Engineer: The target is a Cro/C1-type HTH domain-containing protein from Desulfonema limicola.

Target sequence: MVKFNLKKLISEQEFKEKRRISVREISEITGISKTTLSLIANSKGDYKTNSENIEKLCQYFNCTPNDLMTIVPDPPDGGEQREGEKVK

Starting nanobody, numbered sequentially like the target: QVQLVESGGGLVQAGASLRLSCAASGSLASDKGGIYGWYRQAPGKQRELVAAIITKLGSTNYADSVKGRFTISRDRAKNMVYLQMNSLKPEDTAVYYCNFRLVYDGGAEQSWGQGTQVTVSS

Analyst: Every structure and binding effect discussed here is computed rather than measured.

Engineer: What does G107A do? This glycine in the binder's CDR3 has no steady contact with the target.

Analyst: It is predicted to be damaging, and the binder has no reliable pose. The contacts don't explain this, though in this design the loop may need glycine's flexibility.

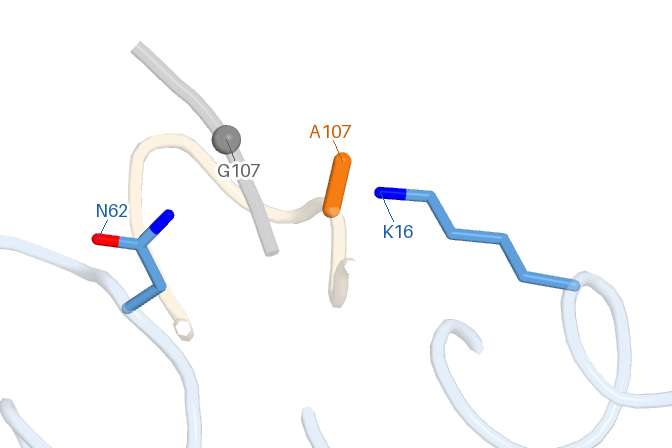
G107A overlaid on the earlier pose near target K16 and N62, with the old side chain gray, the new one orange and target residues blue. Dashes in these pictures mark polar contacts in a single prediction; the discussion ignores those that don't recur across predictions.

Engineer: What about N61L, R101I and E109L together? In CDR2, binder N61 hydrogen-bonds to the target's E28 backbone and packs against its G31. In CDR3, R101 forms a salt bridge with target E17, lies near the like-charged R19 and rests on Y60, while E109 makes no steady contact.

Analyst: The variant ranks lower, with its placement uncertain. Leucine and isoleucine cannot make those polar bonds, which may matter, but no edit can be blamed individually.

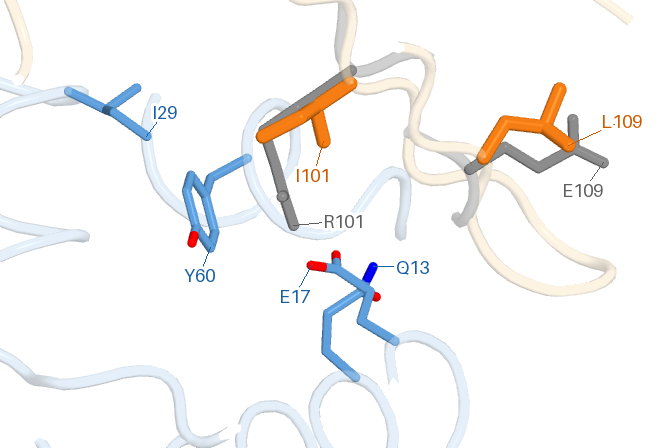
R101I and E109L overlaid on the earlier pose, with target Q13, E17, I29 and Y60.

Engineer: And A52W, L102K and E109P? The binder's A52, in CDR2, sits against target I29, and its L102, in CDR3, against target N62. E109 is free of steady contacts.

Analyst: These are predicted to be damaging, and no dependable pose emerges. Tryptophan might crowd target I29, or proline might distort CDR3.

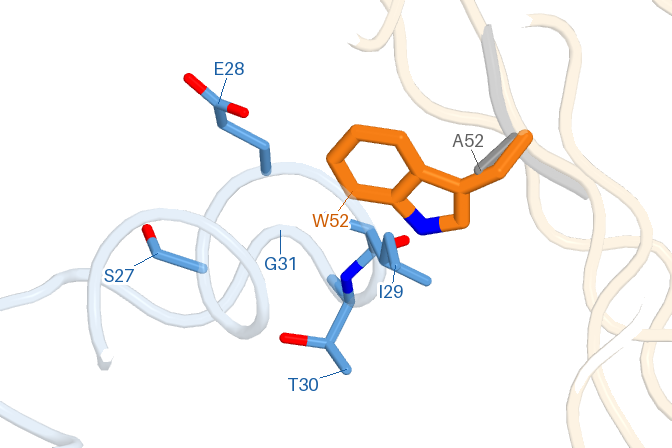
A52W overlaid on the earlier pose, beside target S27 through G31.

Engineer: Suppose L102T alone replaces that leucine against target N62.

Analyst: It is predicted to be tolerated, ranking about level, so the starting design remains the running best. Threonine makes no steady contact, and binder R101 leaves target Y60. Neither packing contact seems essential here.

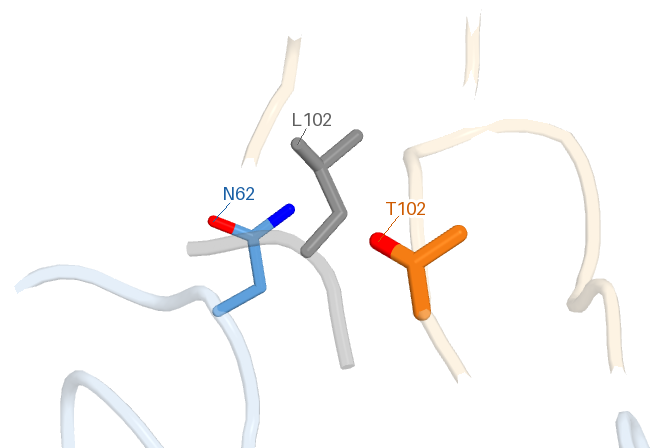
L102T beside target N62.

Engineer: How does L102S compare, at the same spot beside target N62?

Analyst: It ranks lower than the running best and has no reliable pose. Since threonine manages without the contact, a branched side chain may help support the loop in a way serine cannot.

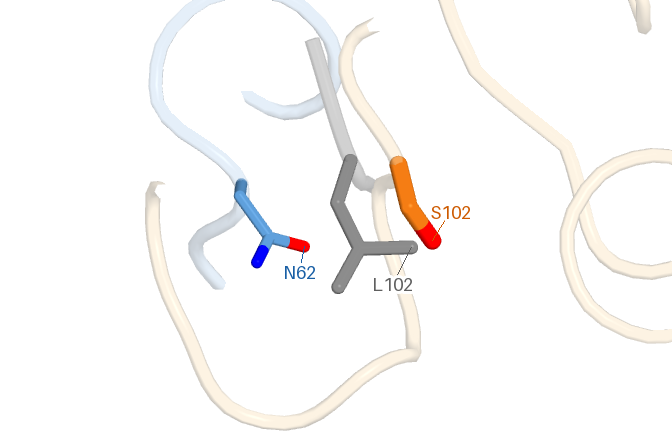
L102S beside target N62.

Engineer: Take N61K, D105L and Q110K. Binder N61 bonds to the target's E28 backbone. In CDR3, D105 has no steady partner and Q110 grazes target E17 and R19.

Analyst: The combination is predicted to be damaging, leaving the pose unresolved. Losing asparagine's hydrogen bond or putting lysine near target R19 could each contribute.

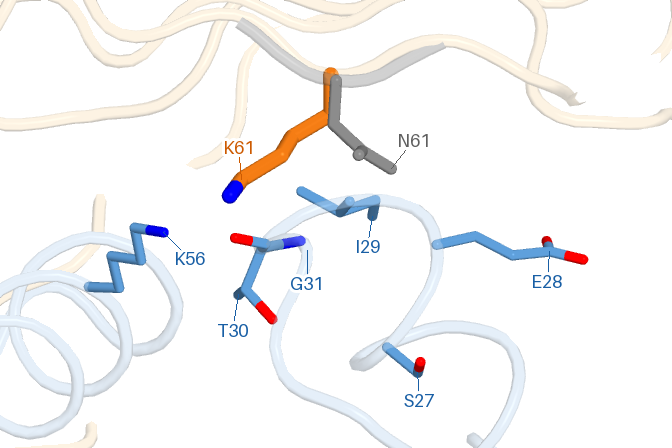
N61K overlaid on the earlier pose, with target S27 through G31 and K56.

Engineer: What happens with R101K? The arginine pairs with target E17, near R19, and leans on Y60.

Analyst: It is predicted to be tolerated, with no real gain, and is not kept. Lysine stays near target R19, leaves Y60 and forms its salt bridge with E25 instead. One acidic partner apparently substitutes for the other.

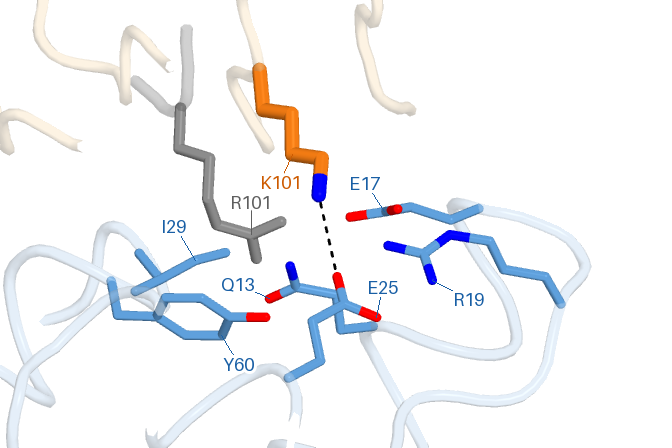
R101K with target Q13, E17, R19, E25, I29 and Y60.

Engineer: And Q110L, where the glutamine only brushes target E17 and R19?

Analyst: That ranks far higher and becomes the running best. Leucine brushes the same residues, while binder R101 gains packing against target I29. The contacts hardly explain so large a gain, which may come from how CDR3 settles.

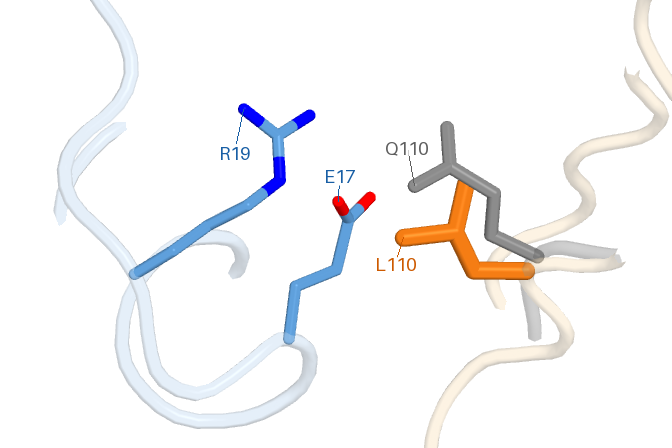
Q110L near target E17 and R19, with the old binder overlaid on the new pose.

Engineer: Consider K56T, S59F and A108M. In CDR2, binder K56 packs against target Q59, and binder S59 grazes the target's own K56. In CDR3, A108 rests on target K16.

Analyst: The variant ranks far lower, despite new contacts. Threonine hydrogen-bonds to target Q59, phenylalanine packs against target K56, and methionine against target E17. However, binder L57, R101 and V103 lose their packing on target K56, I29 and K16, respectively. The bulkier residues may displace their neighbors.

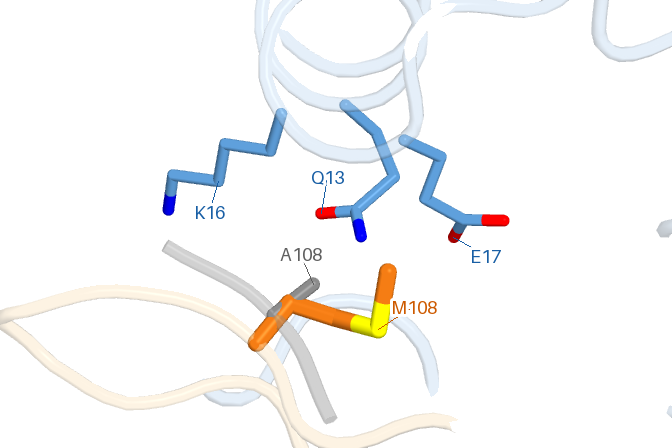
A108M with target Q13, K16 and E17.

Engineer: What does K32Y do in CDR1, where the lysine has no steady contact?

Analyst: Here it is predicted to be damaging. Tyrosine finds no partner either, while binder N61 leaves target G31 and binder R101 leaves target I29. The effect seems indirect.

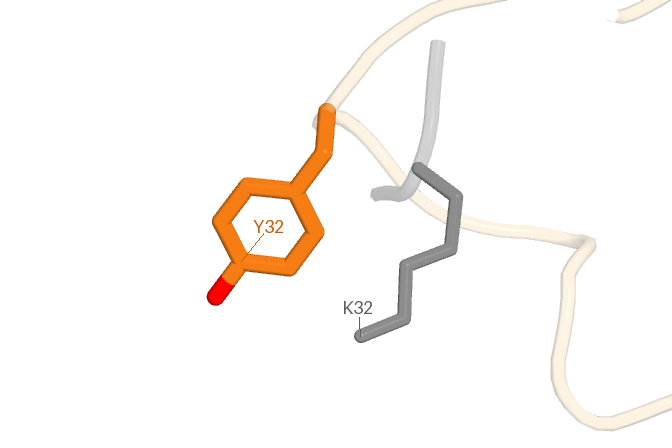
K32Y, with no target residue close enough to draw.

Engineer: How about I35L, N61D and Y104F? Binder I35, in CDR1, lies against target I29 and Y60, and N61 bonds to the target's E28 backbone. Y104, in CDR3, has a backbone hydrogen bond with target K16.

Analyst: They are predicted to be severely damaging, with no trustworthy pose. Aspartate lacks asparagine's hydrogen-bond donor and brings negative charge near target E28. That is a plausible cause, but the other edits may share the blame.

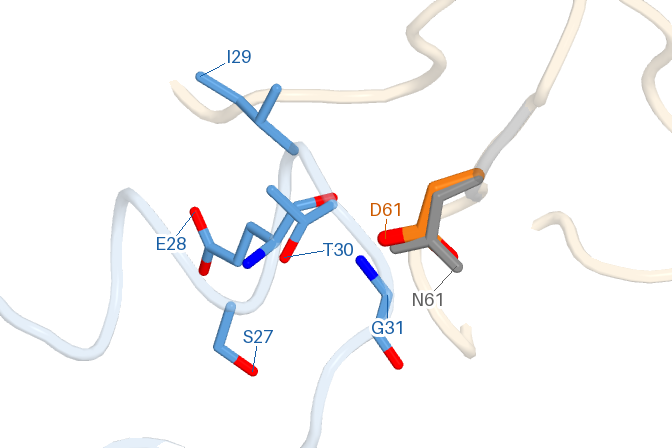
N61D overlaid on the earlier pose, beside target S27 through G31.

Engineer: Now take K32Y, Y36F and Y104I. Neither CDR1 residue touches the target steadily, and Y104 has that backbone bond with target K16.

Analyst: This set is predicted to be advantageous, and all three enter the running best. None of the new residues makes a steady contact. Binder V103 moves from target K16 to pack against F61 and N62, and binder G107 gains a backbone hydrogen bond with target Q13. Binder R101 loses its packing on target I29 and a salt bridge it had with E25. CDR3 seems to reseat itself. K32Y alone ranked lower, so the benefit probably depends on one or both of its companions.

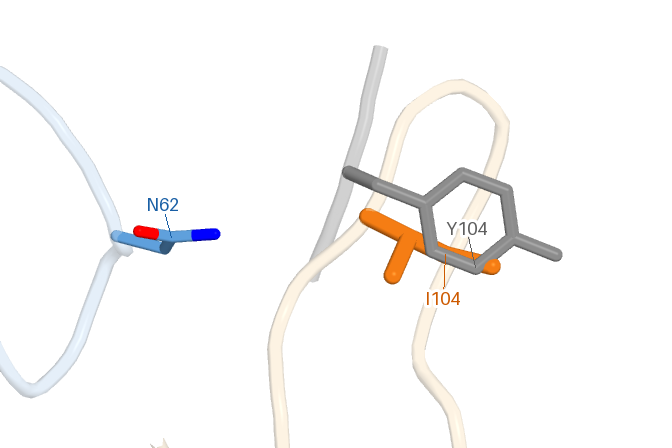
Y104I with target N62.

Engineer: What of G106W, at a CDR3 glycine that just brushes target K16?

Analyst: It ranks far lower, and the binder cannot be placed reliably. The loop may lack room for tryptophan, or need a bend that glycine allows.

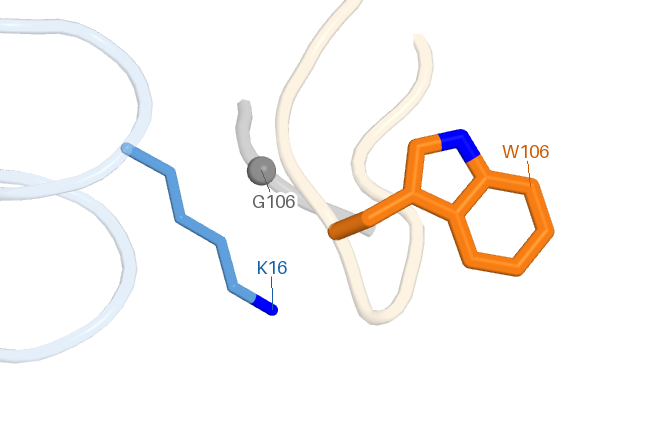
G106W with target K16.

Engineer: And G34S, at a CDR1 glycine with no steady contact?

Analyst: The variant ranks higher and takes over as the running best. Serine has no steady contact either, but binder Y32 now packs against target Q59 and N62 and hydrogen-bonds to the C63 backbone. Serine probably favors a loop shape that brings the tyrosine to the surface.

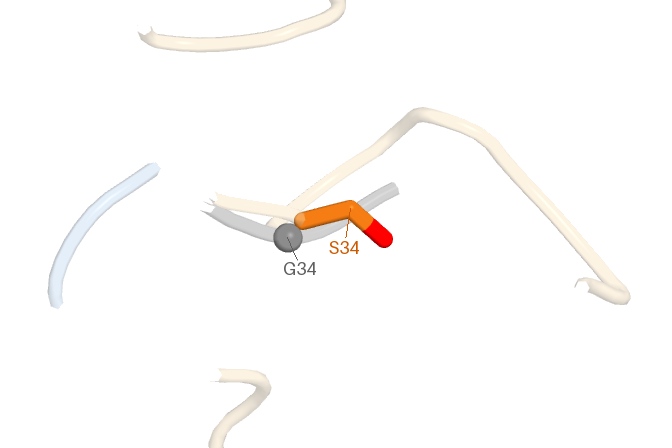
G34S, with no target residue close enough to draw.

Engineer: What follows from Y32H, G33Q and S59A? Binder Y32 holds those contacts with target Q59, N62 and C63. Its neighbor G33 has a backbone hydrogen bond with target Q59, and binder S59 grazes target K56.

Analyst: The set is predicted to be strongly damaging, and no clear pose remains. Histidine has less reach than tyrosine, and glutamine could upset the backbone at position 33, but their effects cannot be separated.

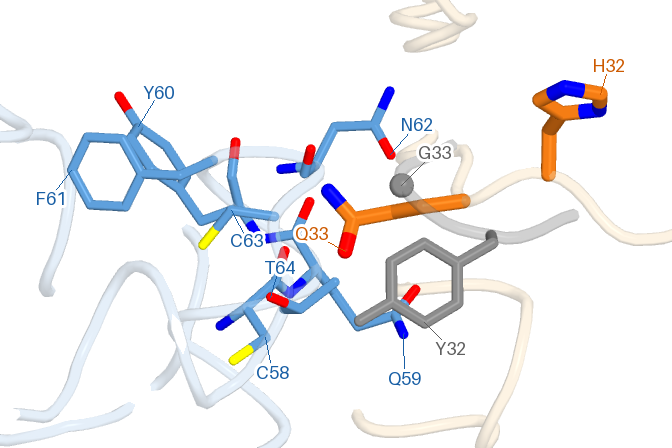
G33Q and Y32H overlaid on the earlier pose, with target C58 through T64.

Engineer: What if Y32L alone replaces the tyrosine against target Q59, N62 and C63?

Analyst: That ranks lower. Leucine only skims target Q59. Binder G33 loses its bond to that residue, framework L49 comes off target I29, and CDR2's I54 comes off target K56. A short, branched side chain seems to fit poorly, loosening contacts further away.

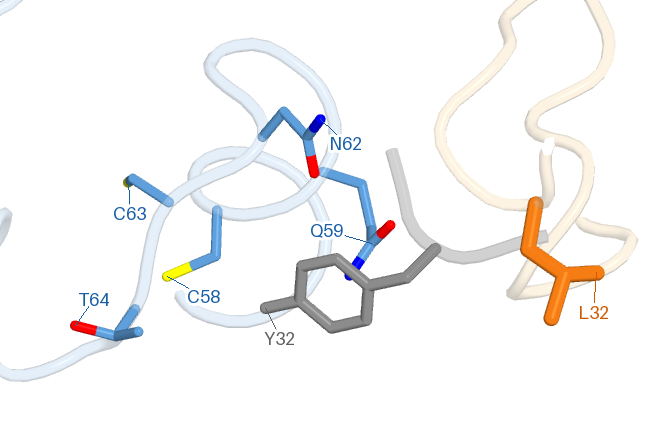
Y32L with target C58, Q59, N62, C63 and T64.

Engineer: How do T55E, G107A and L110H fare? Binder T55, in CDR2, has no steady contact. G107 has its backbone bond with target Q13, and L110 grazes target E17.

Analyst: Together they are predicted to be advantageous, giving a new running best. Alanine lightly touches target Q13, K16 and E17, while the glutamate and histidine make no steady contact. Binder Y32 adds packing against target C58, N61 bonds to the target's S27 backbone, and D105 gains a backbone bond with target K16. Binder I35 leaves target Y60, and R101 loses both the E17 salt bridge and its potentially repulsive closeness to R19.

No single edit earns the credit. G107A ranked lower in the starting design, so its effect probably depends on the surrounding residues.

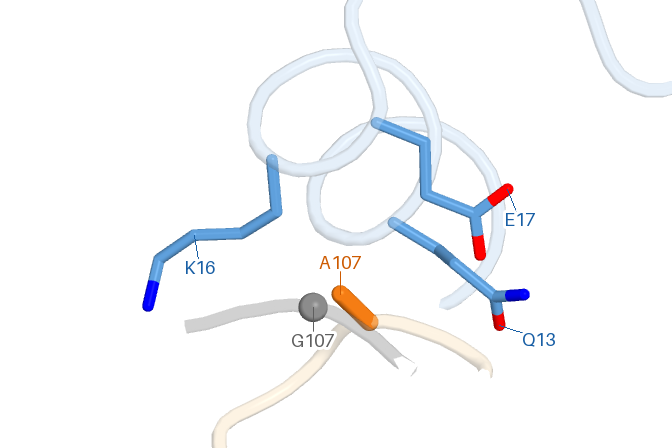
G107A with target Q13, K16 and E17.

Engineer: And Y32M? The tyrosine now lies against target C58, Q59 and N62 and bonds to the C63 backbone.

Analyst: It is predicted to be tolerated, ranking about the same, so tyrosine stays. Methionine keeps the packing on target C58 and Q59 without the other contacts. Packing with enough reach may matter more than the hydrogen bond, although leucine was tried in a different background.

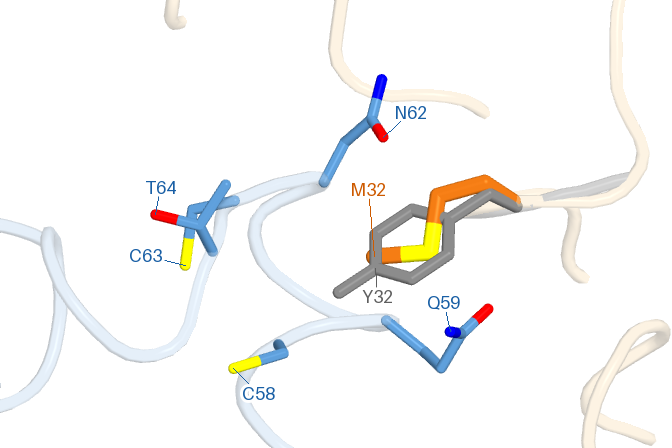
Y32M with target C58, Q59, N62, C63 and T64.

Engineer: Which design is best overall?

Analyst: The one carrying K32Y, G34S, Y36F, T55E, Y104I, G107A and Q110H, the last by way of leucine. It ranks far higher than the start, and its predicted interface is confident.

Final sequence: QVQLVESGGGLVQAGASLRLSCAASGSLASDYGSIFGWYRQAPGKQRELVAAIIEKLGSTNYADSVKGRFTISRDRAKNMVYLQMNSLKPEDTAVYYCNFRLVIDGAAEHSWGQGTQVTVSS

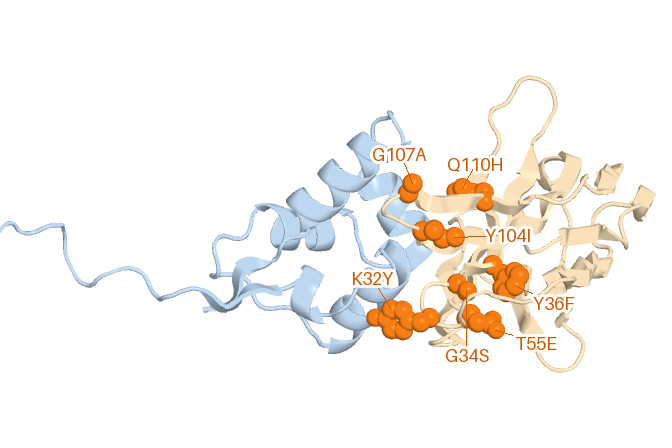
The whole final complex, with the target pale blue, the binder pale orange and side chains that differ from the start as orange spheres.

Engineer: What does this target want from a binder?

Analyst: The predictions favor covering the target's E55 to C63 stretch. Binder position 32 suits tyrosine or methionine against target C58 and Q59, with glycine at 33 and serine at 34 apparently positioning it. Binder I54, K56 and L57 pack around target Q59, and V103 lies against target F61 and N62.

On the neighboring patch, the hydrophobic binder residues I35 and L49 cover target I29, while N61 bonds to the target's S27 and E28 backbone. Binder R101 ends up packing against and hydrogen-bonding to target Y60, although lysine was tolerated earlier. Binder D105 and A108 make backbone hydrogen bonds with target K16 and E17.

The predictions disfavor tryptophan at binder position 106, serine at 102 and leucine at 32. Every variant replacing N61 ranks lower, though always with other edits present. The gains come from residues with little direct contact of their own, so the predictions favor attention to loop shape, with each edit judged in the design that carries it.